Q: The site centres on a target tyrosine, in a loop flanked by acidic residues. What are the molecules?

A: The target is an actinomycete protein of peptidase inhibitor family I36, possibly a single domain of it. The binder is a nanobody. All structures and outcomes here come from prediction, with nothing measured at the bench.

Q: I'll number each chain sequentially, without an antibody scheme.

Target: MAATLAFAATPALASSGVKVSGWYDSCNGSSSPGCLYYSPNGTGGIYVSNKYISNLSGEEFVYGAGDGLPVRNNAASIGNNTTNCGSTTWVNINAGGDWNWTPSGRGGNLTSPGLRNNEASFDPKASCS

Starting nanobody: QVQLVETGGGLVQAGGSLRLSCVASGGTSGIFYIGWFRQAPGKERDFVAGIDLNYGITYYQDSVKGRFTISRDNAKNTVYLQMNSLKPEDTAVYYCKATGDSSDSGRRYRHVWGRGTLVTVSS

Folding the sequences together gives this model.
């Protein structure tokens, strides 16, 4: 049950670059997923999931630059191809610590020093309406 | 469980060519991506080329574009890496990796590695 809801939502200084209104992102066209990219601007290797990943250790990018590299602490941008959910990464496992948020249908760069290359958990459907 | 075997490695002079094969056997259900990687002595393992098995889309590291070609023979469950215009810096153990969906809770992908095949390019 969502024990992570009460604690993970507190920090006010999510990356200001998380919401990038300048591009639409489909996470390689997979239905209702979120994705993390090795490179900025939705490029490079991609990690695609339609489920919450409480610990990104052991997960790897695929498809292109960064393929085979670990996702944990190596994501530079995020995509959200869910229908009505915000996608979120956290700096700690189990949805802990500082976080970012990307609206449905959008992609964004993880530009804050506290969040870029500092991701340990990921929920493509962290907040659904 | 899927098993991968690489063949085709060997010694070749600079400017020469080799074709590597990655043969998949066993439970290949759910495998959607095959990648070639290489590891030179004292270096980390590095991505070389990859192919999406559903759509045939190919990916290449910049240093090999125009020289290496990845392809698949569906009838033989084999992925090839054609390596042309080889350079001494291409010397490495070459591995193939298969990626598929994970059945484990909390994991998105599963990966299986081959044992590798040595490519040596002499000047």
């Amino acid at each position: 049950m969502a024990a992570t809801l009460a604690f993970a939502a507190t920090p006010a200084l999510a990356s200001s670059g998380v919401k990038v209104s300048g591009w639409y992102d489909s996470c390689n066209g997979s239905s209702s997923p979120g994705c993390l990219y090795y490179s900025p601007n939705g490029t490079g290797g991609i990690y695609v999931s339609n489920k919450y990943i409480s610990n990104l250790s052991g997960e790897e990018f695929v498809y292109g630059a960064g393929d085979g590299l670990p996702v944990r602490n190596n994501a530079a941008s995020i995509g959200n191809n869910t229908t009505n959910c915000g996608s979120t990464t956290w700096v700690n496992i189990n949805a802990g610590g500082d976080w970012n948020w990307t609206p449905s249908g959008r992609g964004g760069n993880l530009t804050s020093p506290g969040l870029r290359n500092n991701e340990a958990s990921f929920d493509p459907k962290a907040s659904c309406s | 469980q899927v098993q991968l075997v690489e063949t085709g490695g060997g010694l070749v002079q600079a400017g020469g060519s080799l074709r590597l094969s990655c043969v998949a056997s066993g439970g290949t259900s759910g495998i959607f991506y095959i990648g070639w990687f290489r590891q030179a002595p004292g270096k980390e393992r590095d991505f070389v080329a990859g192919i999406d098995l559903n759509y045939g889309i190919t990916y290449y590291q910049d240093s090999v574009k125009g020289r290496f070609t990845i392809s698949r023979d569906n009838a033989k469950n084999t992925v090839y890496l054609q390596m042309n215009s080889l350079k001494p810096e291409d010397t490495a153990v070459y591995y193939c990796k298969a990626t598929g969906d994970s059945s484990d809770s909390g994991r998105r992908y599963r990966h299986v590695w081959g044992r590798g095949t040595l490519v040596t390019v002499s000047s």

How do they meet?

A: Binder Phe32, Tyr33, Asp52 and Tyr59 surround target Tyr63, while CDR3 reaches target Glu59, Glu60 and Asp67. Each step makes replacements in the incumbent, the best binder so far.

Q: Give me a call on S102G+G106P: keep, cut, or indifferent?

A: Keep; predicted binding improves, making this the incumbent. Both positions are in CDR3, and 102 has no steady contact either way. Gly106 only grazes the target, whereas Pro106 rests against target Gly58 and may stiffen the loop. The pose shifts too: binder Phe32 gains target Val62, and binder Tyr33 moves its hydrogen bond from target Asp67 to the Gly64 backbone. Neither replacement can take sole credit.

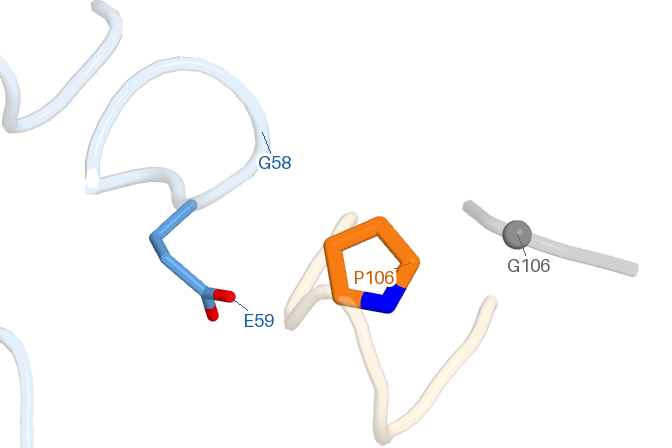
G106P by target Gly58 and Glu59, with the old binder overlaid on the new pose: old side chain gray, new orange, target blue. Here and below, any dashes link polar atoms that lie close in one sampled model; the text follows the consensus of the predictions, so the two can differ.

Q: Is complex formation favoured or disfavoured by G100R+R107K?

A: Neither; the prediction is about level, so the incumbent stays. CDR3 position 100 has no steady contact before or after. Lys107 loses arginine's packing against target Tyr47 but retains the backbone hydrogen bonds to Glu59 and Glu60, suggesting that the main chain matters more here.

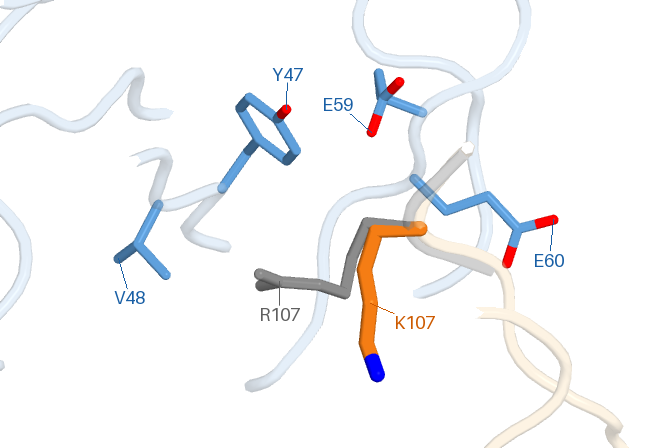
R107K with target Tyr47, Val48, Glu59 and Glu60.

Q: Is binding preserved, improved, or reduced following F32W+P106D?

A: Sharply reduced in the prediction, with no reliable pose from which to read new contacts. Phe32 in CDR1 lies against target Val62 and Tyr63, where tryptophan may be too bulky. Asp106 would bring negative charge near target Glu59.

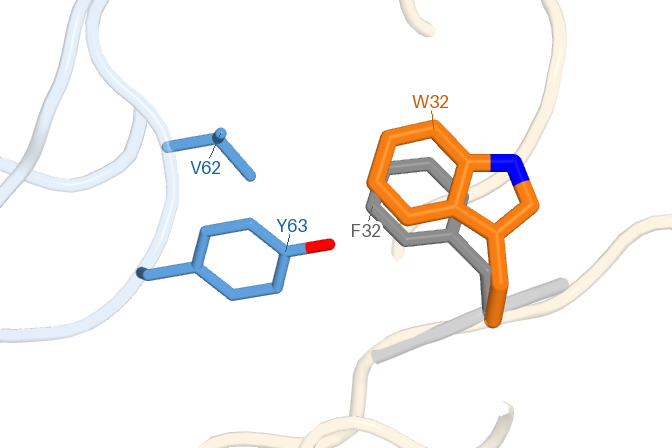
F32W overlaid on the incumbent's pose, by target Val62 and Tyr63.

Q: Which binds more tightly, Y55L+R108Y or the incumbent?

A: The incumbent, by a wide predicted margin; the variant has no dependable placement. Tyr55 in CDR2 has no steady contact. Arg108 in CDR3 hydrogen-bonds to the target's Gly58 backbone and lies against Glu60, so losing its reach and charge is the likelier cause.

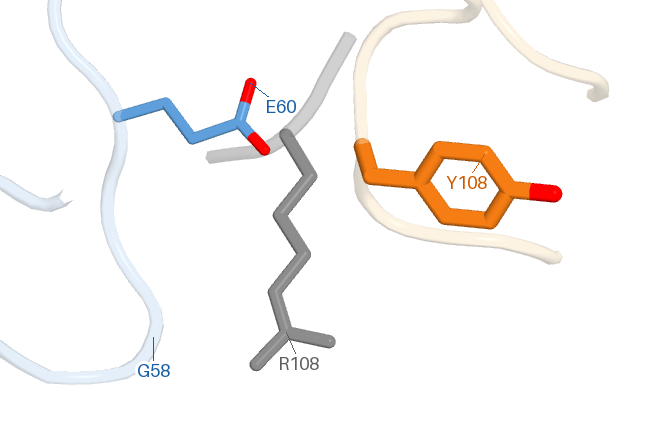
R108Y overlaid on the incumbent's pose, by target Gly58 and Glu60.

Q: Keep, cut, or indifferent on K97H+D104N+P106A+Y109H?

A: Cut; predicted binding falls steeply, and the pose becomes uncertain. In CDR3, Lys97 forms a salt bridge with target Asp67, which mostly neutral histidine would struggle to maintain. Tyr109 covers target Glu60 and Val62, Pro106 meets Gly58, and Asp104 only brushes Glu59. The blame cannot be divided.

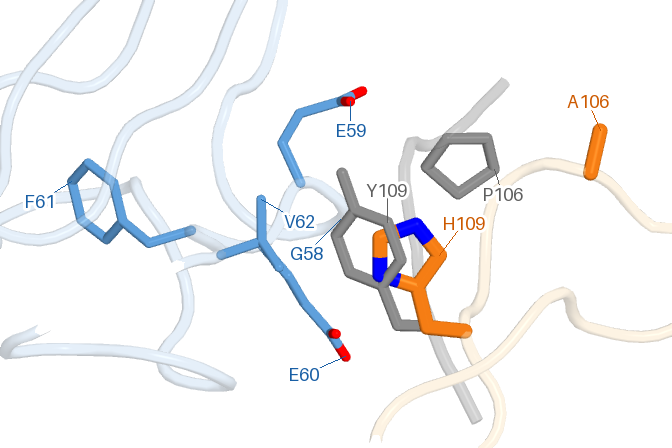
Y109H and P106A overlaid on the incumbent's pose, along target Gly58 to Val62.

Q: Does D104E+R108V favour or disfavour the complex?

A: It is predicted to disfavour it strongly, leaving no convincing pose. Glutamate retains the charge at peripheral position 104. Valine cannot supply Arg108's side-chain hydrogen bonding or charge beside target Gly58 and Glu60, again pointing to that arginine without isolating it.

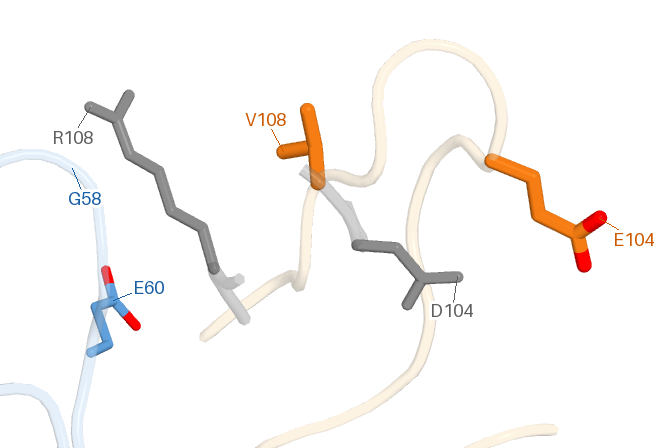
R108V and D104E overlaid on the incumbent's pose, by target Gly58 and Glu60.

Q: Does G30S+G100L+G102N+P106G preserve, improve, or reduce binding?

A: Predicted binding is greatly reduced, with no settled pose. The three glycines, one in CDR1 and two in CDR3, make no steady contacts, and the starting design docks with Gly106. The contacts therefore explain little; altered loop shape is one possibility.

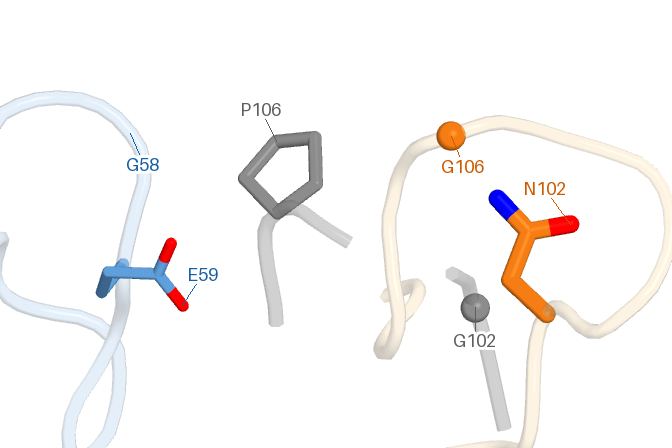
P106G and G102N overlaid on the incumbent's pose, with target Gly58 and Glu59.

Q: Compare F32W+Y33M+K97P+P106E with the incumbent: which binds more tightly?

A: The incumbent is predicted far ahead, and the variant cannot be placed reliably. Tyr33 in CDR1 lies against target Tyr63 and Asp67 and hydrogen-bonds to the Gly64 backbone. Methionine lacks its ring and hydroxyl, Pro97 cannot form the salt bridge, and Glu106 adds acid near acid. Trp32 may also crowd target Tyr63.

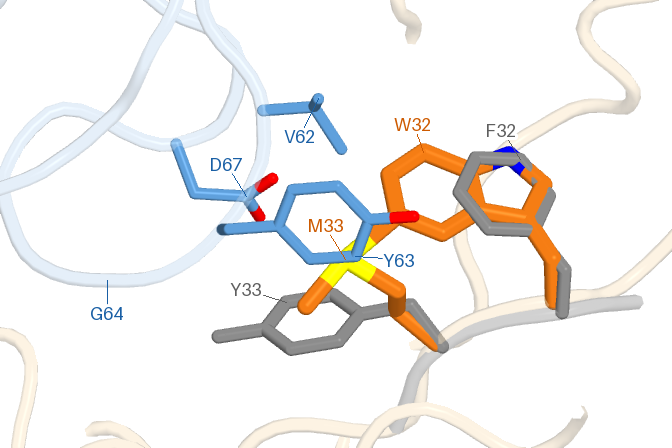
F32W and Y33M overlaid on the incumbent's pose, by target Val62, Tyr63, Gly64 and Asp67.

Q: Your call on K97H+T99W?

A: Cut; modelled binding is much worse, with no trustworthy pose. The salt bridge to target Asp67 is again at risk. Thr99 in CDR3 scarcely reaches target Val62 and Asp67, but that need not leave room for tryptophan.

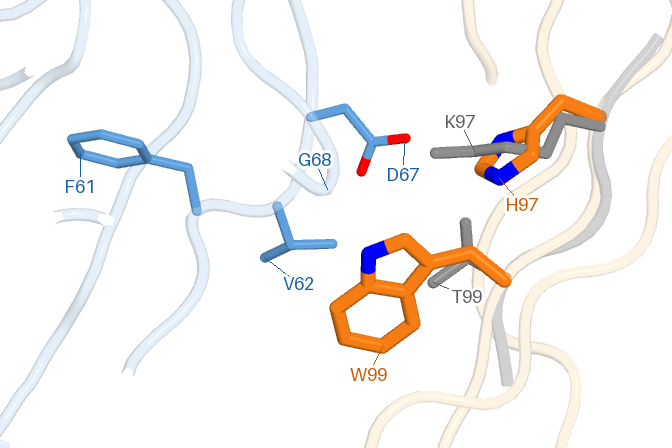
T99W and K97H overlaid on the incumbent's pose, by target Phe61, Val62, Asp67 and Gly68.

Q: Is the complex favoured or disfavoured by K97D+R107Q?

A: Heavily disfavoured in the prediction, and the pose is unresolved. Asp97 would face target Asp67 with like charge. Glutamine could in principle retain position 107's backbone bonds, so the charge reversal is the stronger suspect, though both replacements remove a positive charge.

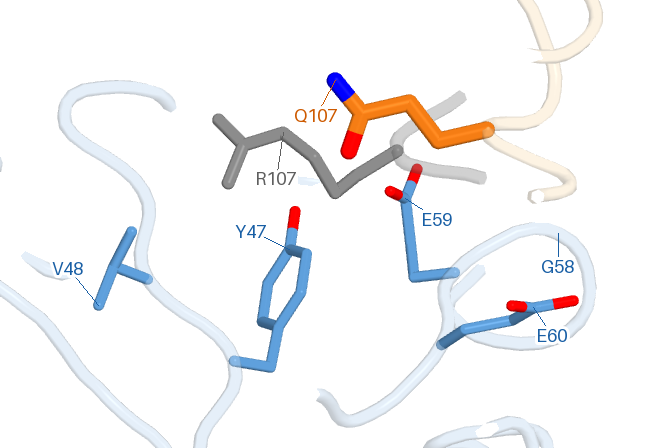
R107Q with target Tyr47, Val48, Gly58, Glu59 and Glu60.

Q: Is binding preserved, improved, or reduced by Y33L+S105D+P106S+H111N?

A: Predicted binding is much reduced, without a credible pose. Leucine lacks Tyr33's ring and hydroxyl. In CDR3, Ser105 only skims target Lys51, Pro106 gives up its ring beside Gly58, and His111's hydrogen bond to Glu60 may not survive a shorter side chain. Any of these could contribute.

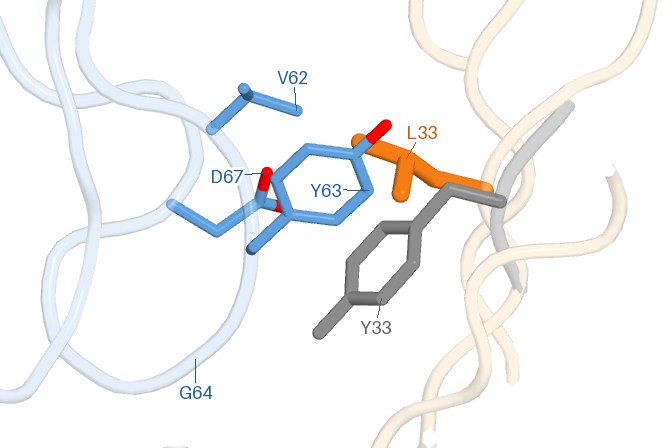
Y33L overlaid on the incumbent's pose, by target Val62, Tyr63, Gly64 and Asp67.

Q: Which binds more tightly, I57R+G100R+R107K+H111K or the incumbent?

A: The variant is predicted to, and it becomes the incumbent. In CDR2, Ile57 has no steady contact, but Arg57 reaches the backbone of target Asn28. Lys111 turns histidine's hydrogen bond with target Glu60 into a salt bridge, and Pro106 now also meets Glu59. Arg100 remains without a steady contact, and Lys107 again loses Tyr47 while holding its backbone bonds. That pair made little difference earlier, so the gain probably comes from Arg57, Lys111 or both.

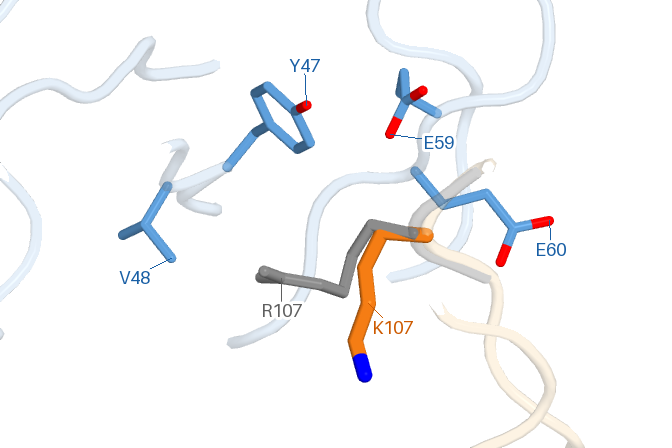
R107K beside target Tyr47, Val48, Glu59 and Glu60.

Q: Keep, cut, or indifferent on K97R+Y109R?

A: Cut; predicted binding drops severely, with no firm pose. Lys97 now engages both the side chain and backbone of target Asp67, a fit that arginine may not reproduce. Arg109 removes the ring lying against target Glu60 and Val62. Positive charge alone seems insufficient.

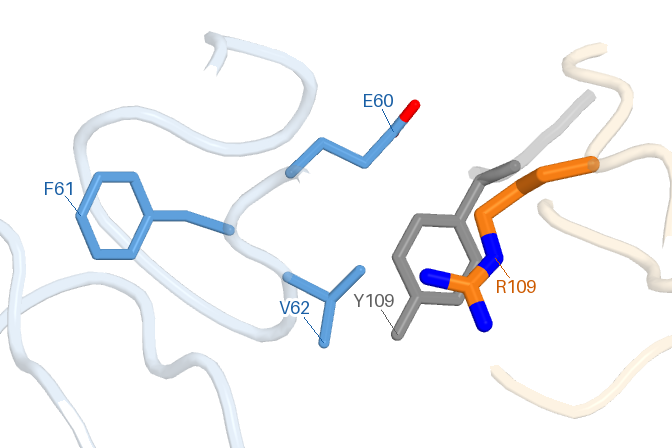
Y109R with target Glu60, Phe61 and Val62.

Q: Does P106H+R108L+Y109L+K111L favour or disfavour the complex?

A: It is strongly disfavoured in the model, which finds no reliable arrangement. Leucines cannot reproduce Arg108's hydrogen bond to target Gly58 or Lys111's salt bridge to Glu60. The rings of Pro106 and Tyr109 go too. Hydrophobic side chains probably suit this acidic stretch poorly.

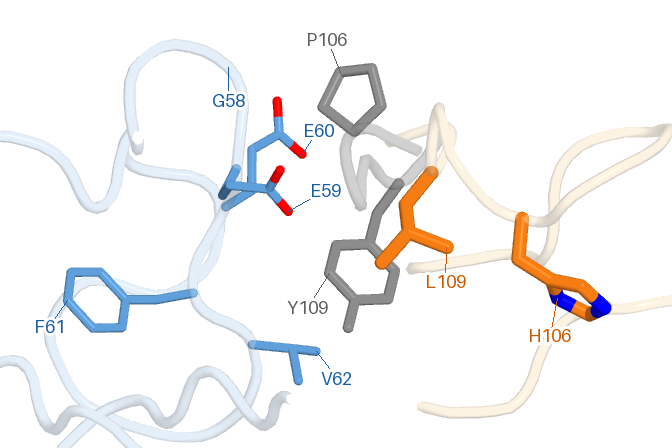
Y109L and P106H overlaid on the incumbent's pose, along target Gly58 to Val62.

Q: Is binding preserved, improved, or reduced following F32Y+D52L?

A: Greatly reduced, according to the prediction, and the pose is in doubt. Asp52 in CDR2 hydrogen-bonds to target Tyr63, which leucine's side chain cannot do. Tyr32 adds a hydroxyl near target Val62 and Tyr63. Either could disturb the fit.

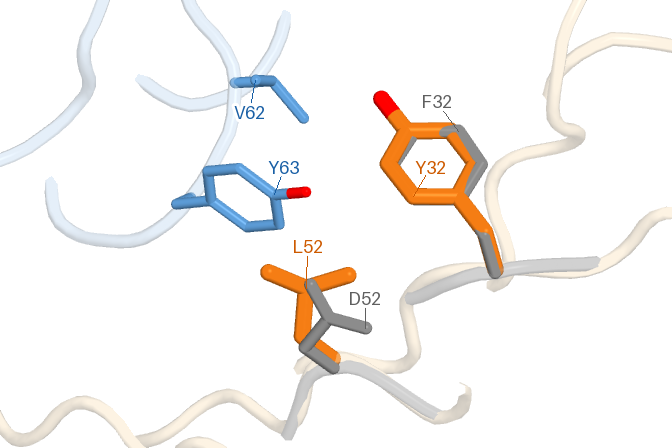
F32Y and D52L overlaid on the incumbent's pose, by target Val62 and Tyr63.

Q: Which design comes out best?

A: The one carrying I57R+G100R+S102G+G106P+R107K+H111K. Its predicted binding is far better than the start's, though confidence in the interface is only moderate.

Final nanobody: QVQLVETGGGLVQAGGSLRLSCVASGGTSGIFYIGWFRQAPGKERDFVAGIDLNYGRTYYQDSVKGRFTISRDNAKNTVYLQMNSLKPEDTAVYYCKATRDGSDSPKRYRKVWGRGTLVTVSS

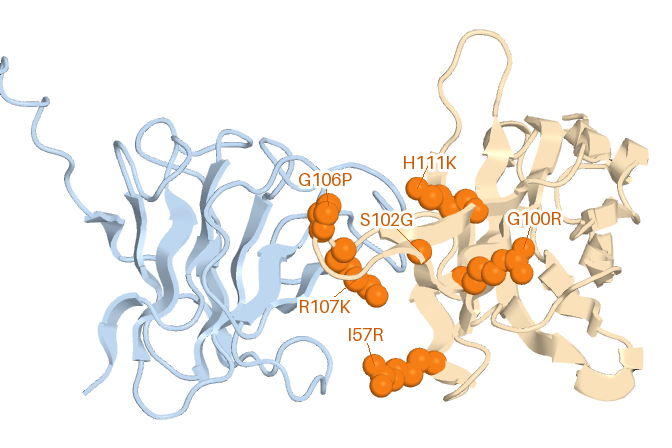
The final complex, target pale blue and binder pale orange, with side chains that differ from the start as orange spheres.

Q: What does this target want from a binder?

A: The predictions favour aromatic binder residues at 32, 33, 47 and 59 around target Val62 to Ala65, with Asp52 bonding to target Tyr63. They favour lysines at binder 97 and 111, paired with target Asp67 and Glu60, and Arg57 reaching target Asn28. Along target Gly58 to Val62, they favour Pro106, Arg108, Tyr109 and backbone hydrogen bonds from 107, where lysine or arginine serves.

They argue against acidic or aliphatic replacements facing the target's carboxylates, extra bulk at binder 32, and losing the tyrosine rings at 33 and 109. Every step combines replacements, so these preferences for individual positions remain inferences.